Interviewer: A loop of this target, a bacterial N-acetyltransferase domain-containing protein, presents an arginine to a 92-residue minibinder.

The target sequence is: MARDRLPVRSLREEDLAAVVRIDRKLTGFDRSAYYAAKFREVLVESGIRVSLVAEEDGIVNGFIMARVDFGEFGQVETSAVIDTIGVHPAFGGSGIGHALLSQLLLNLSTLQVETVLVQLSQENFTLQRFLHARGFVQSQRLVLAREIR

The starting binder is: SKKEKAKKALKEFAKKVKKAKKVIKDGKDLVKAIVKIALKLKINLSIFVDKDGRVELNAQKPPSDDGEPVEANIYIDLNDDDNEVEFEFKDD

Modelled complex:
């Protein structure tokens, strides 16, 4: 059983190297530029920070990055988007993903966020099963695309 | 001083939070009001809620010249009927 007390904390700017390292082990690619931009979005440019890491003995082993849209200027509903989730492959099945998501949902509930959305590849069956087991369902909205030449 | 302007913004934030506390009794409604105040004052806010219903809000106002941000912590206990709010300013 996963422990309720897994060490989860707020994402910090200093976590960038660890997040990139975990992502490289998961994907095989260096996505440093993507994560550098994402860190600016969630930590510097956004007014509310909800992103989290899992850290044990000074070592970051997982992350969840999300943002909240409070809808300035006339928007009433509050929503959140999970941009990315990652757990170091050596810690798969250890409950870290559950701890990260559970803490995020508690933070969002306290903010009175009504909906959290995530976009993911159709091929990412592991993440789809993980989210479905935790109450995520397919959205009632369609995403349609057209190429621009 | 640009650090002094950031400190003034956090002090204005604290004043507005204290006013909101006097009017808003529901703890989650108070959190939402604090977020709105932080957005208007361009204060970066982080939230962490523990399993006992205690909310920690870390407020940061960076000076415009990339100096160290001025920080304050706000603590709210959602299970306390009075929604006691505690401020802790951090000069470092």

How do they meet?

Designer: The binder's first strand pairs with the backbone of that arginine, Arg49, while its second helix lies against target Phe70 and Thr110. All structures and binding effects here come from prediction, not laboratory measurement. Mutations are always in the binder, and three-letter names mean target residues unless I say otherwise.

Interviewer: Round one takes lysine 28 to proline, valine 31 to glutamate, leucine 45 to alanine and phenylalanine 48 to tyrosine. The originals touch, respectively, Ser109 and Gln112, Thr110, Ile48, and a pocket of Val8, Arg9, Leu52 and Gln103. What happens?

Designer: A large predicted loss. The model cannot place the binder reliably, so contacts offer no explanation.

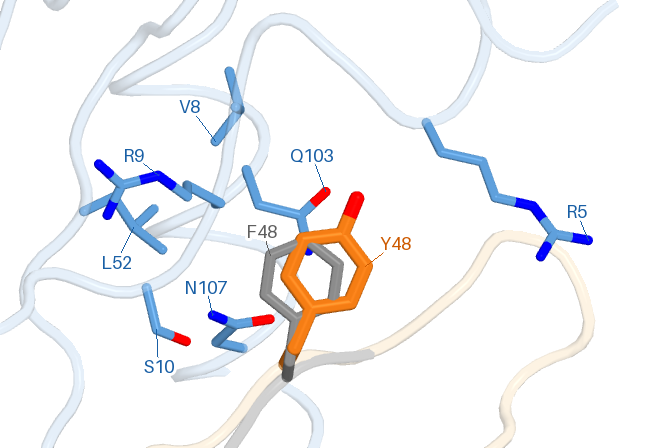
Phenylalanine 48 to tyrosine near Val8, Leu52 and Gln103, with the old side chain gray, the new orange and the target blue. These views use one predicted model apiece and draw its polar contacts as dashes; the discussion ignores those that don't recur across predictions.

Interviewer: What about aspartate 29 to serine, valine 31 to serine, asparagine 44 to glutamate and serine 46 to aspartate? The first hydrogen-bonds to Gln112, the second touches Thr110, and the others lean on Arg49.

Designer: The calculation strongly disfavors them. The glutamate forms a salt bridge with Arg49, but the helix loses its hold on Gln112 and Thr110, which may matter more.

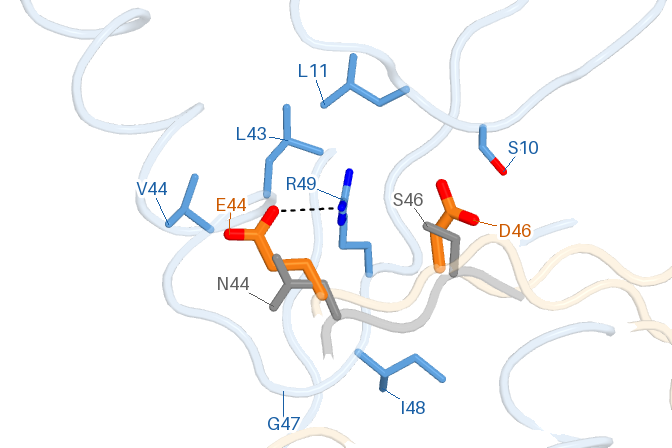
Asparagine 44 to glutamate and serine 46 to aspartate, beside Arg49.

Interviewer: Next come aspartate 29 to glutamate, lysine 32 to leucine, glycine 27 to alanine and lysine 90 to aspartate. The first bonds to Gln112, the second grazes it, and the rest make no stable contact.

Designer: Together they are predicted to be harmless. Glutamate keeps the bond and leucine rests against Gln112, but binder Lys28 loses contacts, perhaps cancelling any benefit.

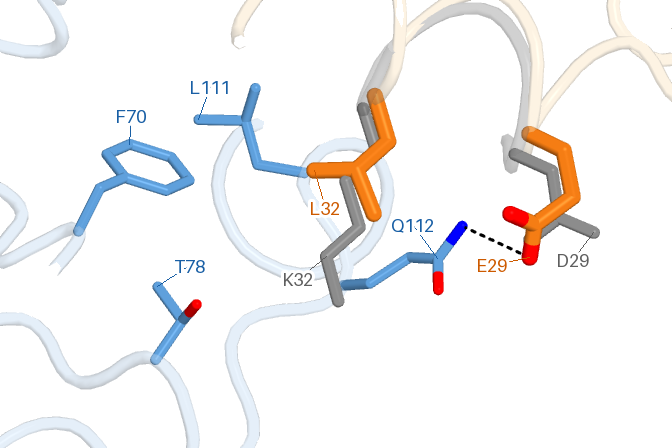
Lysine 32 to leucine and aspartate 29 to glutamate, near Phe70 and Gln112.

Interviewer: And isoleucine 43 to serine, asparagine 44 to glutamine and leucine 45 to glutamine? They respectively brush Gly47, lean on Arg49, and pair with both backbones.

Designer: That is expected to hurt. Position 44 gains a hydrogen bond to Arg49, but 45 loses its Gly47 pairing. Removing two hydrophobic side chains may loosen the strand.

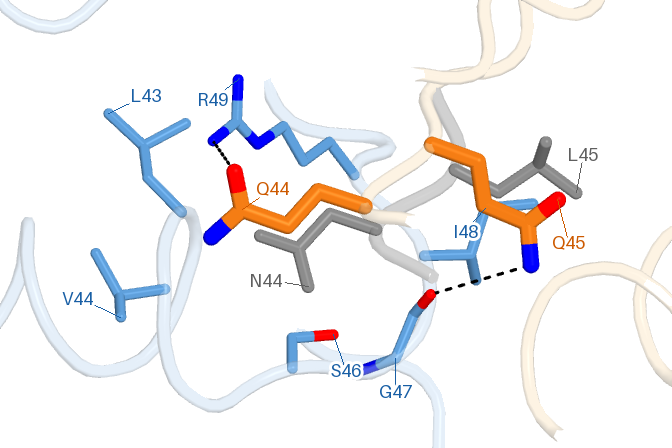
Asparagine 44 to glutamine and leucine 45 to glutamine, along Gly47, Ile48 and Arg49.

Interviewer: On that same stretch facing Ile48 and Arg49, how about asparagine 44 to alanine, leucine 45 to methionine and serine 46 to glutamine?

Designer: The prediction is essentially unchanged. Methionine still covers Ile48 and glutamine reaches Ser10. The Gly47 pairing disappears here too, so it seems dispensable.

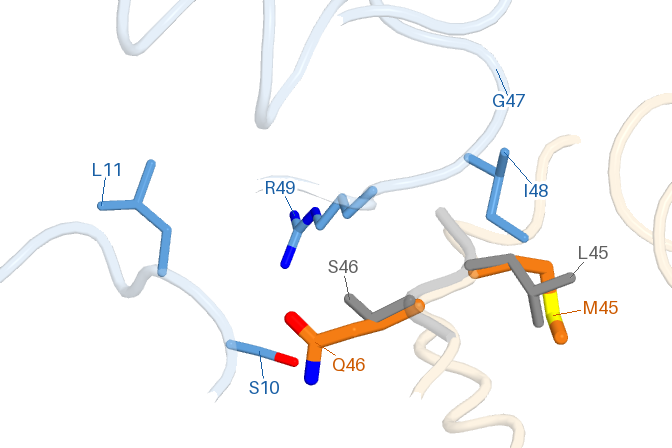
Leucine 45 to methionine and serine 46 to glutamine, near Ser10, Ile48 and Arg49.

Interviewer: Round six has lysine 28 to glutamine, valine 35 to glutamine, leucine 45 to glutamine and phenylalanine 48 to tyrosine. The originals meet Ser109, Phe70, Ile48 and the Leu52 pocket, in that order.

Designer: This design is much less likely to bind, by the model. Tyrosine hydrogen-bonds to Val8 and Gln103 but leaves Leu52, and position 28 lets go of Ser109. Polar groups against hydrophobic Ile48 and Phe70 are plausibly costly.

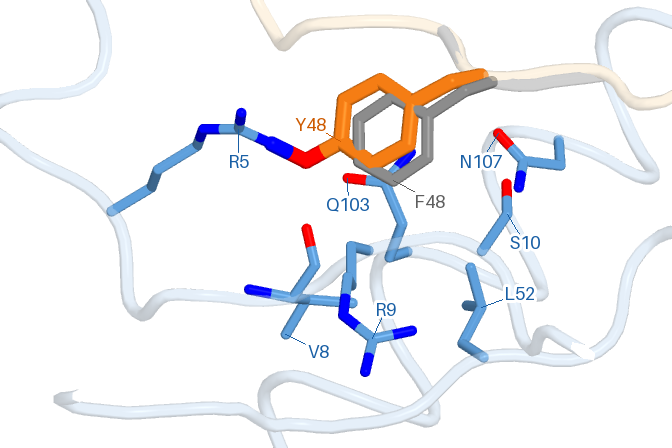
Phenylalanine 48 to tyrosine, among Arg5, Val8, Leu52 and Gln103.

Interviewer: Take lysine 32 to leucine, valine 35 to alanine and asparagine 44 to serine, where the old residues graze Gln112, touch Phe70 and lean on Arg49.

Designer: A predicted gain, and this becomes the parent sequence. Leucine lies against Phe70 and Gln112, alanine still meets Phe70, and both the serine and binder Asn58 hydrogen-bond to Arg49. Smaller side chains may allow a closer fit, though no single mutation can be credited.

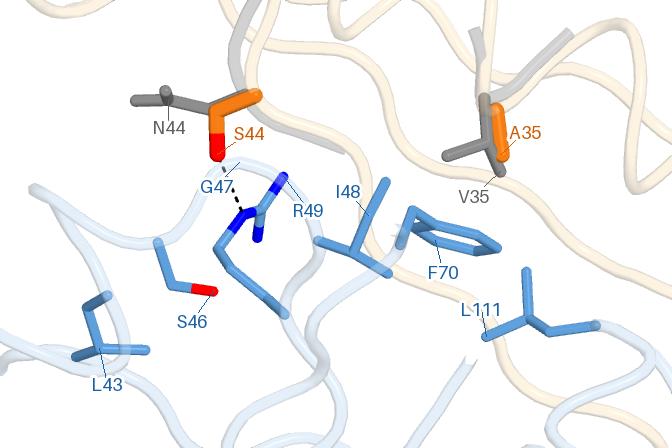
Asparagine 44 to serine and valine 35 to alanine, near Arg49, Ile48 and Phe70.

Interviewer: Then alanine 9 to valine, leucine 45 to methionine, aspartate 65 to glycine and isoleucine 76 to leucine? Only the leucine has steady contacts, along Gly47 to Arg49.

Designer: The calculation favors these, and all four enter the parent sequence. Methionine preserves those contacts, glycine skims Glu13, Arg40 and Val44, binder Leu78 reaches Thr110, and binder Lys28 regains a bond to Ser109. Methionine came in a neutral set earlier, so subtle changes elsewhere may contribute.

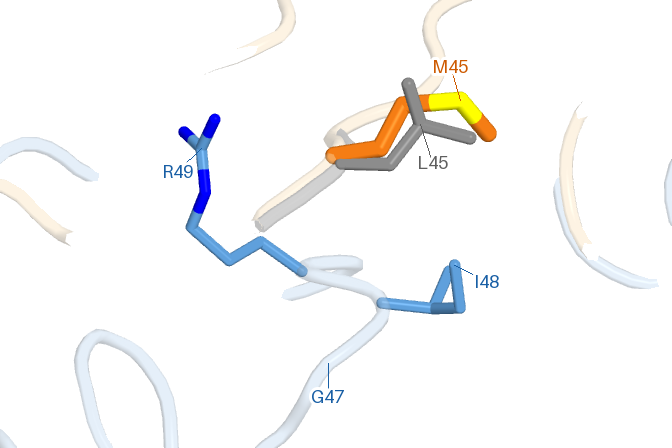
Leucine 45 to methionine, beside Gly47, Ile48 and Arg49.

Interviewer: How do lysine 28 to arginine, valine 31 to leucine and serine 44 to arginine fare? The parent's residues bond to Ser109, touch Thr110 and bond to Arg49, respectively.

Designer: They are predicted to be very harmful. Leucine adds Leu111, but position 28 loses Ser109 and Thr110, and the arginine at 44 probably repels nearby Arg49.

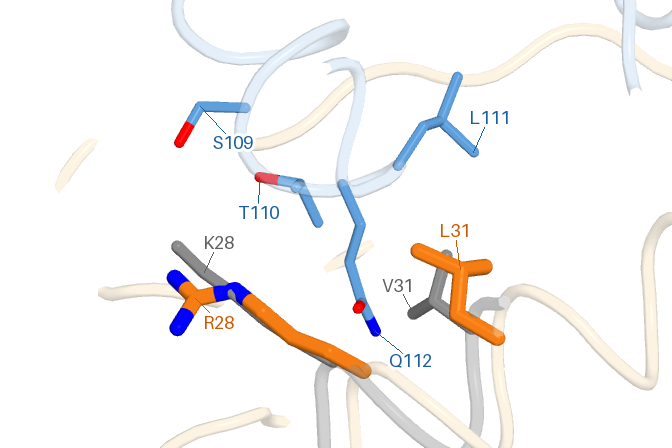
Lysine 28 to arginine and valine 31 to leucine, against Ser109 through Gln112.

Interviewer: Consider serine 44 to aspartate and serine 46 to aspartate, both at Arg49, with phenylalanine 48 to isoleucine in the pocket and valine 49 to methionine against Leu106 and Thr110.

Designer: The predicted loss is large. Aspartate 44 makes a salt bridge and methionine keeps the valine's contacts, but binder Asn58 releases Arg49. Isoleucine hardly reaches the pocket walls, suggesting the ring's bulk is needed.

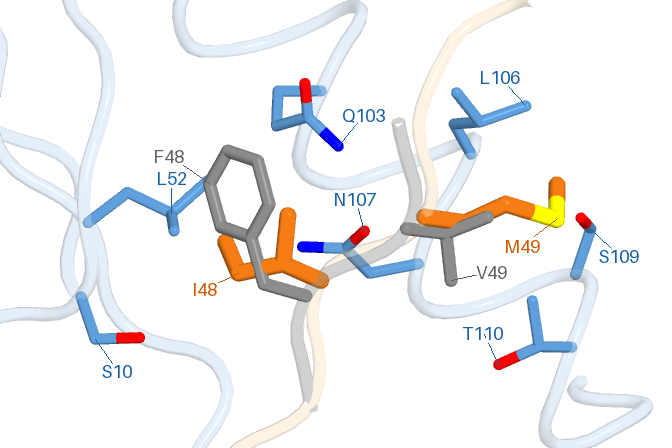
Valine 49 to methionine and phenylalanine 48 to isoleucine, near Leu52, Gln103 and Leu106.

Interviewer: What of lysine 28 to glutamine, valine 31 to serine and serine 44 to lysine, at the Ser109, Thr110 and Arg49 contacts?

Designer: Binding becomes far less likely, by the model. The helix contacts survive, but lysine bonds to the Val44 backbone instead of Arg49. Positive charge beside that arginine is again a suspect.

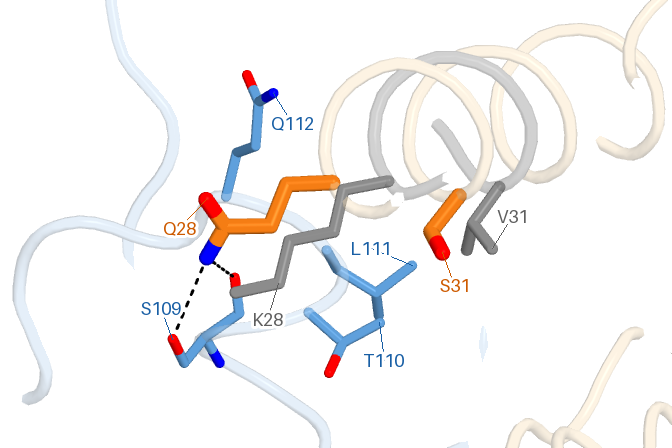
Lysine 28 to glutamine and valine 31 to serine, near Ser109, Thr110 and Gln112.

Interviewer: Round twelve brings aspartate 29 to glutamate, leucine 32 to isoleucine and isoleucine 47 to methionine. The first two touch Gln112, the leucine also Phe70, and the third Asn107, Thr110 and Leu111.

Designer: That is expected to hurt badly. Position 32 leaves Phe70, position 47 loses its backbone bond to Asn107, and the helix's bonds to Gln112 vanish. Even similar side chains apparently disturb this fit.

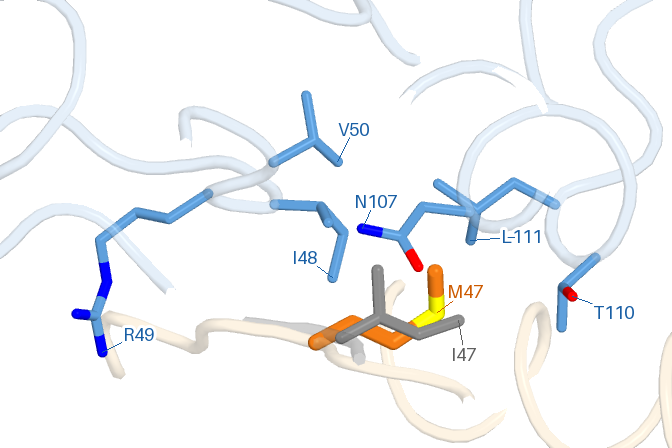
Isoleucine 47 to methionine, between Arg49, Asn107 and Leu111.

Interviewer: And isoleucine 43 to threonine, valine 55 to leucine and asparagine 58 to tyrosine? The first two skim Gly47 and Thr110, while the asparagine bonds twice to Arg49.

Designer: The set is heavily disfavored by the calculation. Tyrosine keeps only the backbone bond, and binder Ile47 loses Thr110. The two peripheral mutations might also upset the binder's own packing.

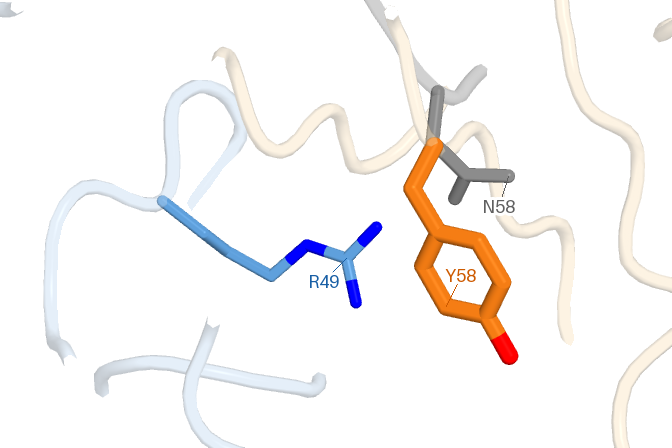
Asparagine 58 to tyrosine, beside Arg49.

Interviewer: Suppose methionine 45 to alanine, isoleucine 47 to glutamate, phenylalanine 48 to tyrosine and leucine 78 to methionine. These now cover Ile48, Leu111, the pocket and Thr110.

Designer: A steep predicted loss. Tyrosine adds hydrogen bonds and methionine 78 keeps Thr110, but alanine falls short of Ile48. Glutamate puts charge against Leu111, probably an expensive burial.

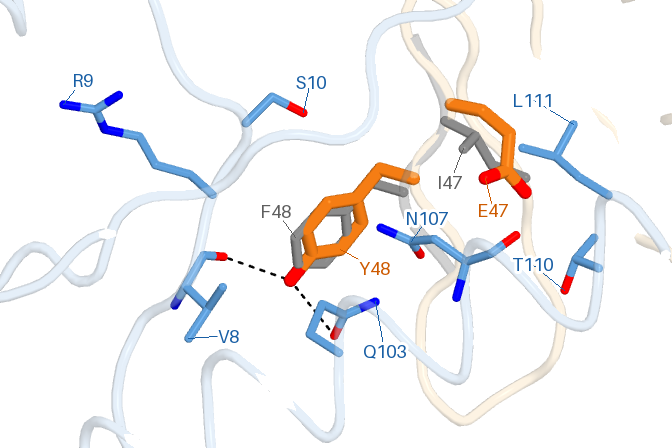
Phenylalanine 48 to tyrosine and isoleucine 47 to glutamate, near Val8, Gln103 and Leu111.

Interviewer: What about alanine 35 to proline, lysine 51 to arginine, glutamine 60 to methionine and aspartate 66 to glutamine? The originals graze Phe70, graze Asp4, touch Arg49 and form a salt bridge with Arg40.

Designer: They are predicted to do serious harm. The salt bridge goes, and although proline contacts Ile48 and Phe70, it may distort the helix, since binder Lys28 loses its hydrogen bonds.

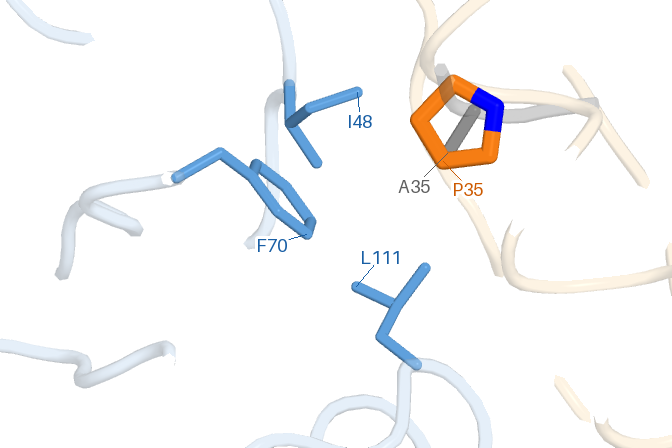
Alanine 35 to proline, near Ile48, Phe70 and Leu111.

Interviewer: And isoleucine 47 to methionine, lysine 51 to glutamate and glutamine 60 to leucine, currently by Leu111, Asp4 and Arg49?

Designer: These are expected to hurt. Positions 47 and 60 keep their contacts, while 51 leaves Asp4 and binder Leu78 leaves Thr110. Such small shifts don't clearly explain the result.

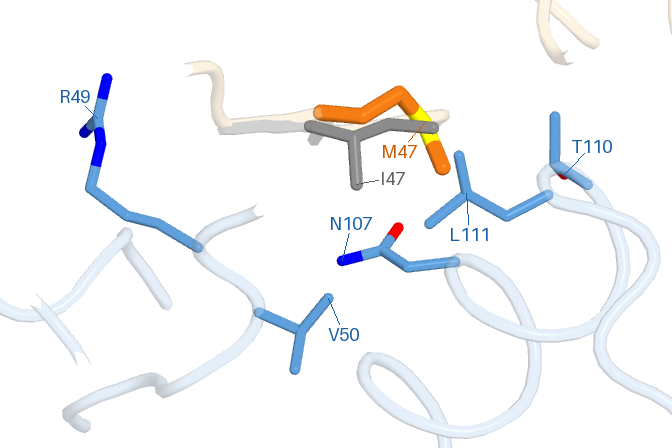
Isoleucine 47 to methionine, near Asn107, Thr110 and Leu111.

Interviewer: Which design comes out best?

Designer: The one combining rounds seven and eight. By the model it is far more likely to bind than the start, with a confidently predicted interface.

Its sequence is: SKKEKAKKVLKEFAKKVKKAKKVIKDGKDLVLAIAKIALKLKISMSIFVDKDGRVELNAQKPPSGDGEPVEANIYLDLNDDDNEVEFEFKDD

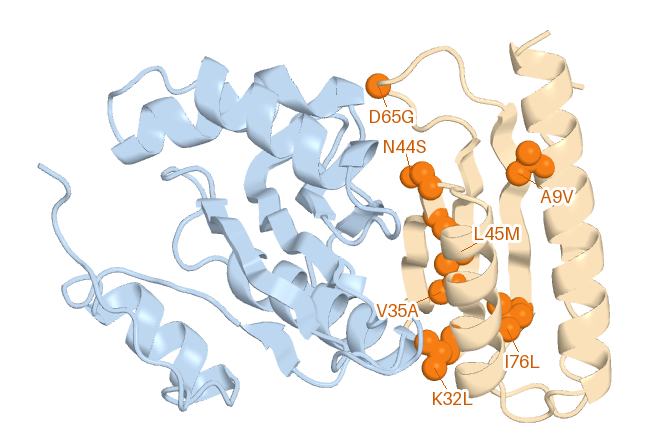
The final complex, with the target pale blue, the binder pale orange and side chains that differ from the start as orange spheres.

Interviewer: So what does this target want?

Designer: The predictions favor a strand paired with the Gly47 to Arg49 loop and backbone-bonded to Gln103 and Asn107. It carries hydrophobic side chains: binder Met45 on Ile48, binder Ile47 on Leu111, binder Phe48 in the Leu52 pocket and binder Val49 on Leu106. Arg49 suits small, neutral hydrogen-bonding partners at 44 and 58, and Arg40 an aspartate at 66. On the helix, they favor lysine 28 and aspartate 29 bonding around Gln112, valine 31 on Thr110, and leucines 32 and 39 on Phe70, with a small residue at 35.

Since mutations come in groups, individual blame is uncertain. Still, the predictions argue against either charge at 44, proline in the contact helix, polar residues at 45 or 47, and replacing the phenylalanine at 48.